The target is the IS66 family insertion sequence element accessory protein TnpB.

Target sequence: MEPWIMLFNSFSGLHVYLYRQPTDMRKSFEGLSGIVSSALDANPLSGDVFVFLNKRRDRIKLMLWDRDGFWIFYKRLEKGTFQLPAIDSSMDAVELSYDMLWLMIAGIDSNFIKRRPRYVLKNGTTC

Starting nanobody, numbered sequentially along the chain: EVQLQESGGGLVQAGGSLRLSCAASGSISSIRFMGWYRQAPGKQREVVAVIDLDGETRYVDSVKGRFTISRDNAKNTVYLQMNSLKPEDTAVYYCNVTPKKPPGKQEWGKGTLVTVSS

Predicted complex (target, then binder):
């Protein structure tokens, strides 16, 4: 079993938001919380998952509040880049499904996969 | 939408206390959290404390142990008791709500100024 699948199963029932602007990975709890509050107009203490990528898209941070503190999960790719989902939106923050987050973390290019997340597919189109 | 009205700001000396109040009205059944944020001059707005429908409270580290958030469900009012105030607590304090429906666009009050003199 892949360890990151076990982590993301614990996020079931929470909202996942991707910040689409490049983020400096030197930022930690206060810096990332500031982005959530100001740029995303969201609540960093909500328990929702906030996802950040650096400019090169070879580093990802996931931040959430859990009971008495923040968790940050941090992954660096040694080869390649994380692929941003093909979401047709001008917004700086987009909600991800668990499936879209999983594909991005696994390094799978969503452009080669024609399926869309199930809740996005309520528009009647499979990508 | 939710309308928010803050009160209780003012000038206080370091080591003193203030209590902020925020009354919510309108479409209040959609609220997931109520909370307080603050913005010092030239700084980004930062979260201070939030409280959920069950009364569970969450605080940022810089205020933990000094500030207490509470709510009166009958009045749909949230309070921030601020003790042991420091000059670095000087800011405009904003009440807000986090709605239940995603993506959660927060609703904001107009703010109340808290000034802590040394």
């Amino acid at each position: 079993m892949e360890p990151w699948i076990m982590l993301f199963n614990s996020f079931s029932g929470l909202h996942v938001y991707l910040y689409r602007q490049p983020t400096d990975m030197r930022k930690s709890f206060e810096g990332l919380s500031g982005i959530v509050s100001s740029a995303l107009d969201a609540n960093p203490l909500s328990g929702d998952v906030f996802v950040f990528l650096n400019k090169r898209r070879d580093r990802i941070k996931l931040m959430l509040w859990d009971r008495d503190g923040f968790w940050i999960f941090y992954k660096r790719l040694e080869k390649g880049t994380f692929q941003l989902p093909a979401i047709d939106s001008s917004m700086d923050a987009v909600e991800l499904s668990y499936d879209m987050l999983w594909l991005m973390i696994a390094g799978i290019d969503s452009n080669f996969i024609k399926r869309r997340p199930r809740y996005v597919l309520k528009n009647g189109t499979t990508c | 939408e939710v309308q928010l009205q803050e009160s209780g700001g003012g000038l206080v000396q370091a080591g003193g206390s203030l209590r902020l109040s925020c009354a919510a009205s309108g479409s209040i059944s959609s609220i997931r959290f109520m909370g307080w944020y603050r913005q010092a001059p030239g700084k980004q707005r930062e979260v201070v404390a939030v409280i959920d429908l069950d009364g569970e409270t969450r605080y940022v580290d810089s205020v933990k142990g000094r500030f207490t958030i509470s709510r009166d469900n009958a009045k749909n009012t949230v309070y921030l008791q601020m003790n042991s105030l420091k000059p670095e607590d000087t800011a405009v304090y904003y009440c807000n709500v986090t709605p239940k429906k995603p993506p959660g666009k927060q609703e904001w009050g107009k703010g109340t100024l808290v000034t802590v003199s040394s």

All structures and binding outcomes described here are predictions from a model, not measurements.

The first variant, R58N in CDR2, brings a large predicted loss. The binder's R58 lies against target L45 and W65 and hydrogen bonds to the backbone of L45 and S46. Asparagine probably lacks the reach to do the same, though the model cannot place this variant reliably.

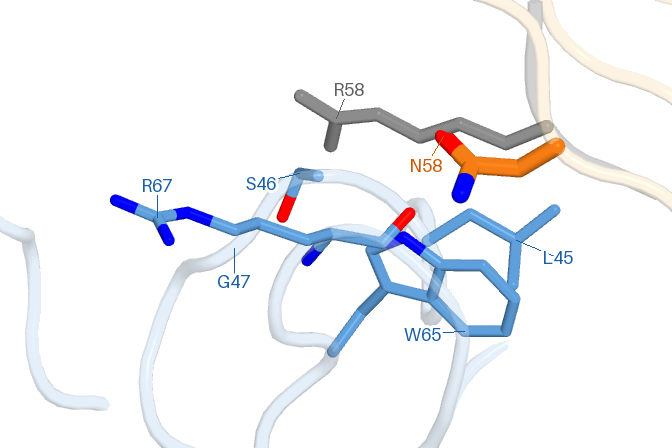
R58N overlaid on the parent pose near target L45, S46 and W65, with the old side chain gray, the new one orange and target residues blue. Dashes in these pictures mark polar contacts in a single prediction; only those that persist from model to model count as bonds in the text.

G104N, in CDR3, is predicted to be tolerated, with no real change. The glycine only grazes target D41, and asparagine finds no lasting partner, so little is given up or added.

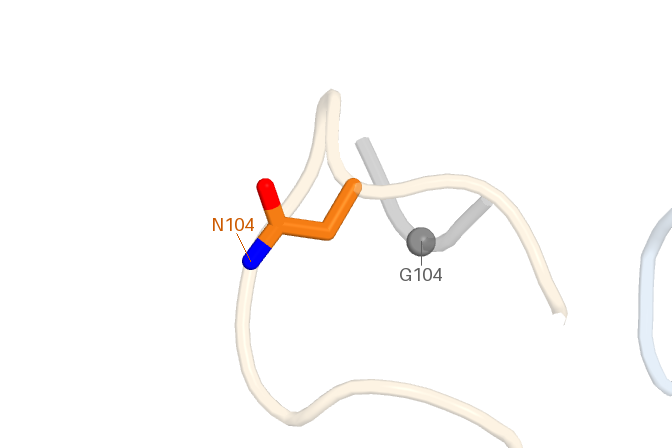
G104N, with the parent overlaid on the new pose and no target residue near enough to draw.

With F33P in CDR1, the modelled interaction gets much weaker. The phenylalanine rests on target S46, and the variant has no dependable pose. Proline removes the aromatic ring and constrains the backbone, which could also disturb neighboring binder R32, a partner of target S46 and D48.

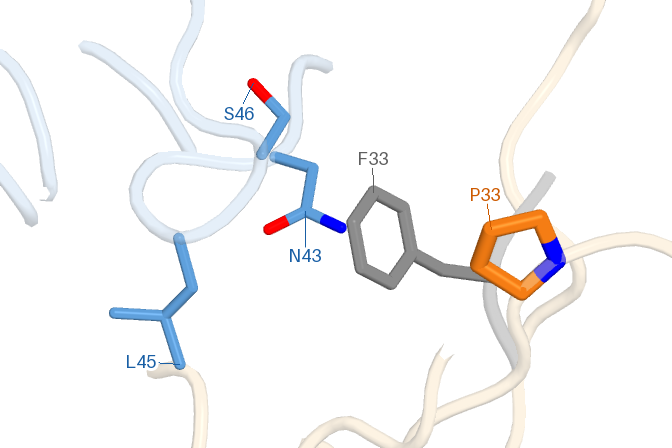
F33P overlaid on the parent pose beside target N43, L45 and S46.

P103I, in CDR3, is favored by the calculation. Proline contacts target Y17, and isoleucine keeps that contact while extending to L40 and A42, so its branched side chain seems to cover this hydrophobic patch better. Binder Y37 also gains a hydrogen bond to the target's A42 backbone, while binder P102 leaves target H15. This variant becomes the parent sequence.

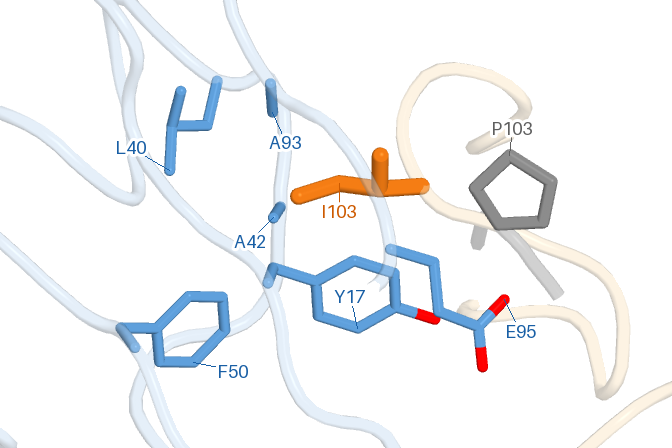
P103I with target residues including Y17, L40 and A42.

The CDR3 substitution T98H is predicted to be severely damaging. Threonine both touches and hydrogen bonds to target N43. The histidine variant cannot be positioned with confidence, but a ring may simply be too bulky for this close fit.

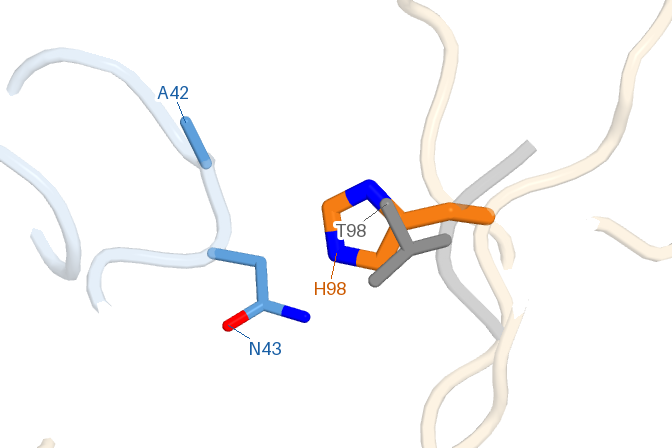
T98H overlaid on the parent pose next to target A42 and N43.

I103F gives a predicted loss. The ring keeps target Y17 but trades L40 and A42 for M91, A93, V94 and E95. Binder P102 picks up target H15 and E95, while binder W108 loses its hydrogen bond to target D41. The larger side chain apparently shifts the loop, and a wider spread of contacts does not make up for it.

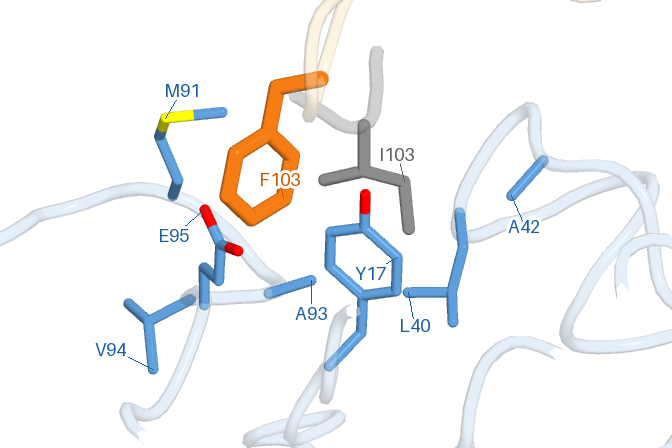
I103F among target Y17, L40, A42, M91, A93, V94 and E95.

G104F is strongly disfavored by the calculation. In the parent sequence, the glycine skims target L40 and D41, and with phenylalanine no trustworthy pose emerges. Since asparagine was accepted in the starting sequence, bulk is a likelier problem than a strict need for glycine.

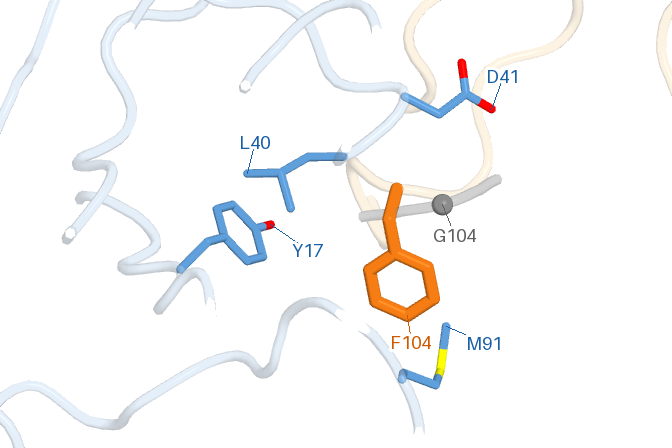
G104F with target Y17, L40, D41 and M91.

For G104Y, the predicted loss is also large. The glycine's light touch on target L40 and D41 again gives way to an uncertain pose. Adding a hydroxyl does not rescue the ring, consistent with limited room at this point in the loop.

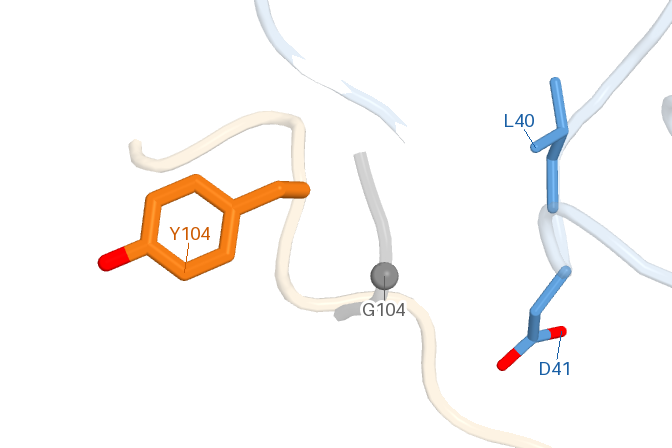
G104Y overlaid on the parent pose by target L40 and D41.

Q106N, also in CDR3, leaves the modelled interaction essentially unchanged. Glutamine lies against target D41 and A42 and hydrogen bonds to the D41 backbone, whereas the shorter asparagine holds no consistent contact. The framework may compensate, as binder Q44 meets target G34 and binder R45 forms a salt bridge with target D41.

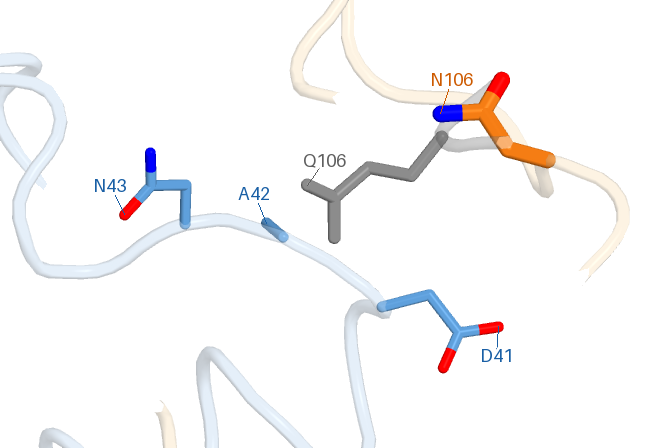
Q106N near target D41, A42 and N43.

With Q106R, the modelled interaction gets stronger. Arginine preserves the glutamine's contacts, adds a hydrogen bond to the target's A42 backbone, and bonds to D41 through its own main chain. Binder Q44 gains target G34, although binder Y37 lets go of target A42 and binder I103 of target Y17 and A42. A long, positive side chain plausibly suits the surroundings of the acidic D41, even without forming a salt bridge. The substitution is carried into the parent sequence.

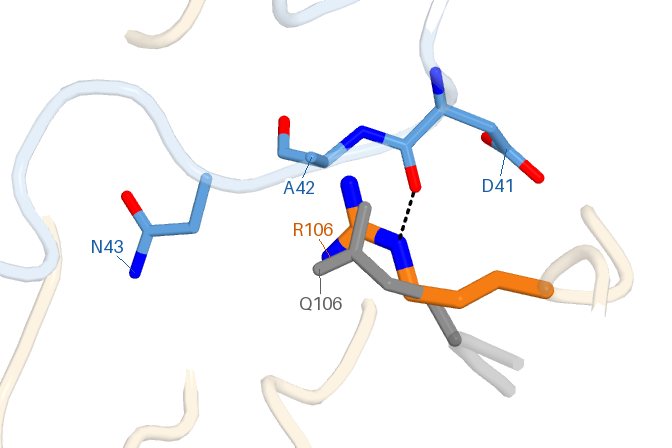
Q106R alongside target D41, A42 and N43.

D54E, in CDR2, is neutral in the calculation. Neither acid engages the target in a sustained way, so the extra length has no evident use.

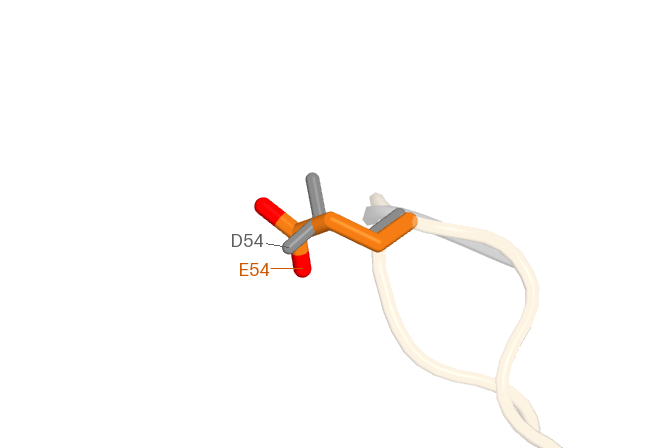
D54E, with no target residue within drawing range.

P102Q, in CDR3, produces a large predicted gain. Proline only brushes target H15 and Y17. Glutamine sits against Y17 and A42, hydrogen bonds to S46, D48 and the N43 backbone, and makes a main-chain hydrogen bond to Y17. Replacing proline frees a backbone NH and supplies an amide that can both donate and accept, which probably helps seat the loop.

Nearby, binder K101 now contacts target H15 and forms a salt bridge with target E95, and binder I103 returns to target Y17. Binder R106 gives up target A42. This variant is the new parent sequence.

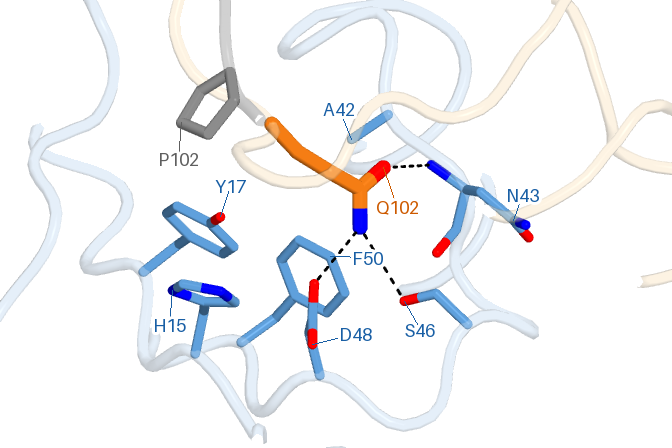
P102Q surrounded by target H15, Y17, A42, N43, S46, D48 and F50.

Q102L is far inferior by the score. Leucine retains the main-chain bond to target Y17 and the packing on Y17 and A42, but cannot hydrogen bond to N43, S46 or D48. Binder I103 also loses target Y17, M91 and V94, and a new salt bridge from binder R106 to target D41 does not offset this. The comparison suggests that the glutamine's polar tip matters, beyond merely removing proline.

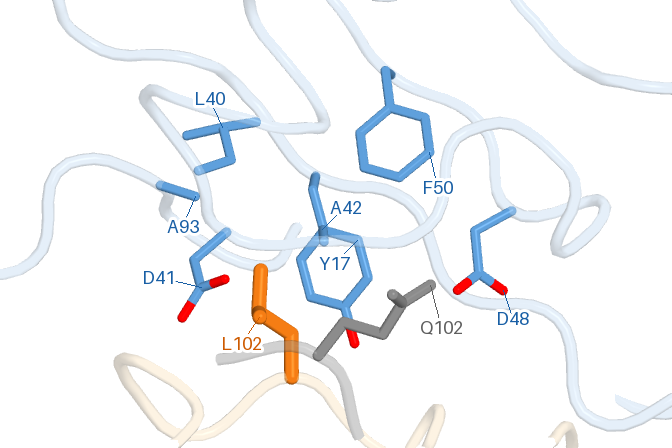
Q102L with target residues including Y17, A42 and D48.

R106L is predicted to make little difference. Leucine still rests on target D41 but drops the arginine's hydrogen bonds to it, while binder R45 gains contact with target S38. With Q102 in the binder, neither those bonds nor a positive charge here appears essential.

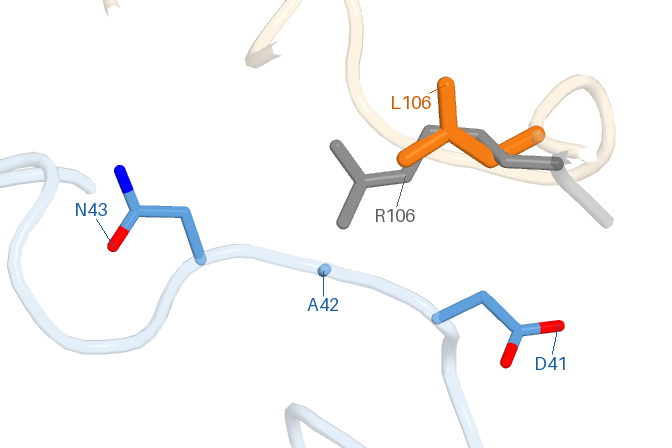
R106L beside target D41, A42 and N43.

The calculation rates R106H about level with the parent sequence. Histidine keeps the packing on target D41 and the hydrogen bond to its backbone, losing only the bond from the binder's own main chain. The position evidently accommodates quite different shapes.

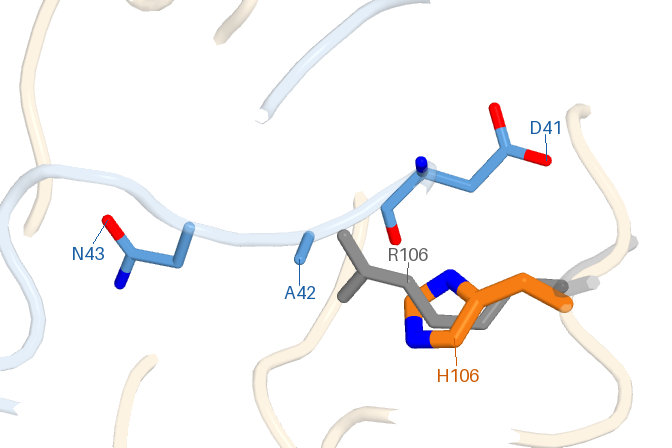
R106H next to target D41, A42 and N43.

R106D makes the modelled interaction much weaker. The arginine's hold on target D41 is replaced by a pose too uncertain to interpret. Given that several uncharged residues are accepted here, repulsion between the new aspartate and target D41 is a reasonable explanation.

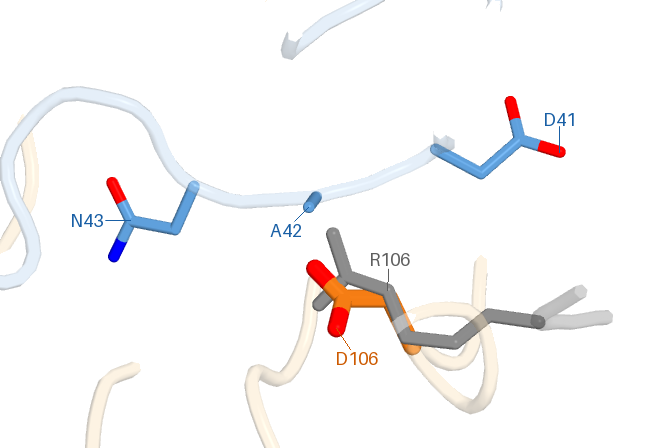
R106D overlooking target D41, A42 and N43.

T98E incurs a large predicted loss. Like threonine, glutamate touches and hydrogen bonds to target N43, but it brings a negative charge close to target D48. Binder R32 loses its bond to the target's S46 backbone, while binder R106 regains target A42. Charge repulsion probably contributes and, taken with the histidine result, so may size.

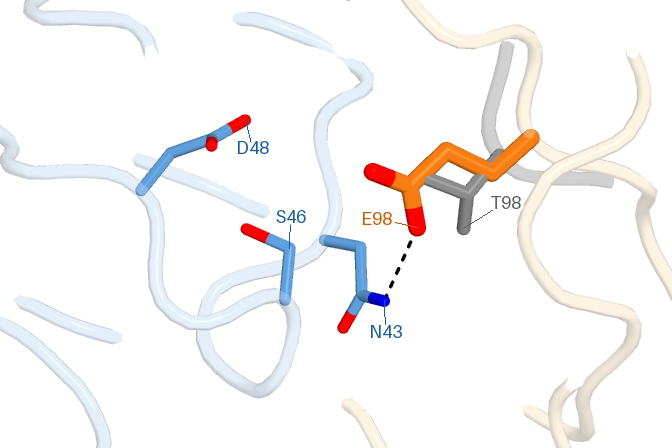
T98E with target N43, S46 and D48.

R58S is disfavored by the calculation. Serine still contacts target L45 and W65 and hydrogen bonds to W65, but the arginine's bonds to the L45 and S46 backbone are gone. Binder K105 and R106 gain interactions with target D41, while binder R45 loses its salt bridge there and binder Q44 leaves target G34. Both short replacements point to the value of arginine's reach, though the contacts do not explain why serine fares less badly than asparagine.

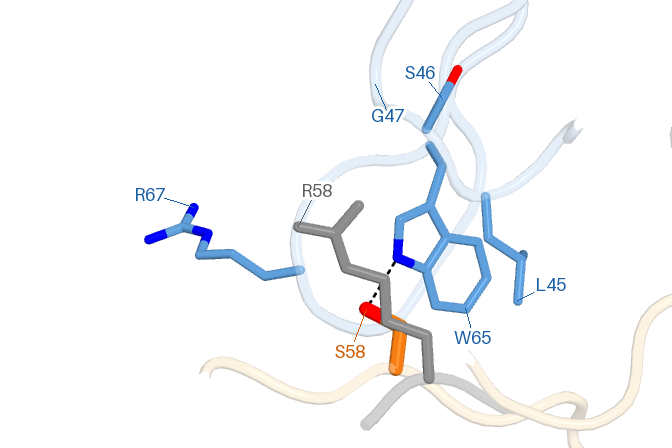
R58S near target L45, S46, G47, W65 and R67.

The best design overall carries P102Q, P103I and Q106R. It has a confidently modelled interface and a large predicted gain over the starting nanobody.

Final sequence: EVQLQESGGGLVQAGGSLRLSCAASGSISSIRFMGWYRQAPGKQREVVAVIDLDGETRYVDSVKGRFTISRDNAKNTVYLQMNSLKPEDTAVYYCNVTPKKQIGKREWGKGTLVTVSS

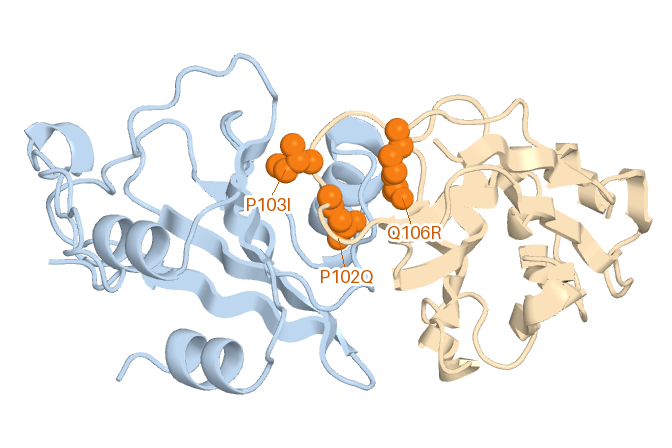
The final complex, with the target pale blue, the binder pale orange and the side chains that differ from the start as orange spheres.

The predictions favor a binder that grips the target's loop from D41 to D48 and uses CDR3 to reach the strands around Y17 and V94. Binder position 102 does best with glutamine, whose amide can link target N43, S46 and D48. Position 103 prefers a branched aliphatic residue, with isoleucine ending up against target Y17, M91, A93 and V94. Along the target loop, the model favors keeping the binder's long R58 at L45, S46 and W65, its aromatic F33 at S46, and its small, polar T98 at N43.

Basic binder residues complement the target's acids, with R32 at D48, R45 at D41, K101 at E95 and K105 at D92, though none of these was varied. Binder position 106 is more permissive, with arginine, histidine and leucine predicted to perform similarly in the final background. The calculations argue against acids at binder positions 98 and 106, aromatic rings at 98, 103 and 104, proline at 33, short side chains at 58, and nonpolar residues at 102.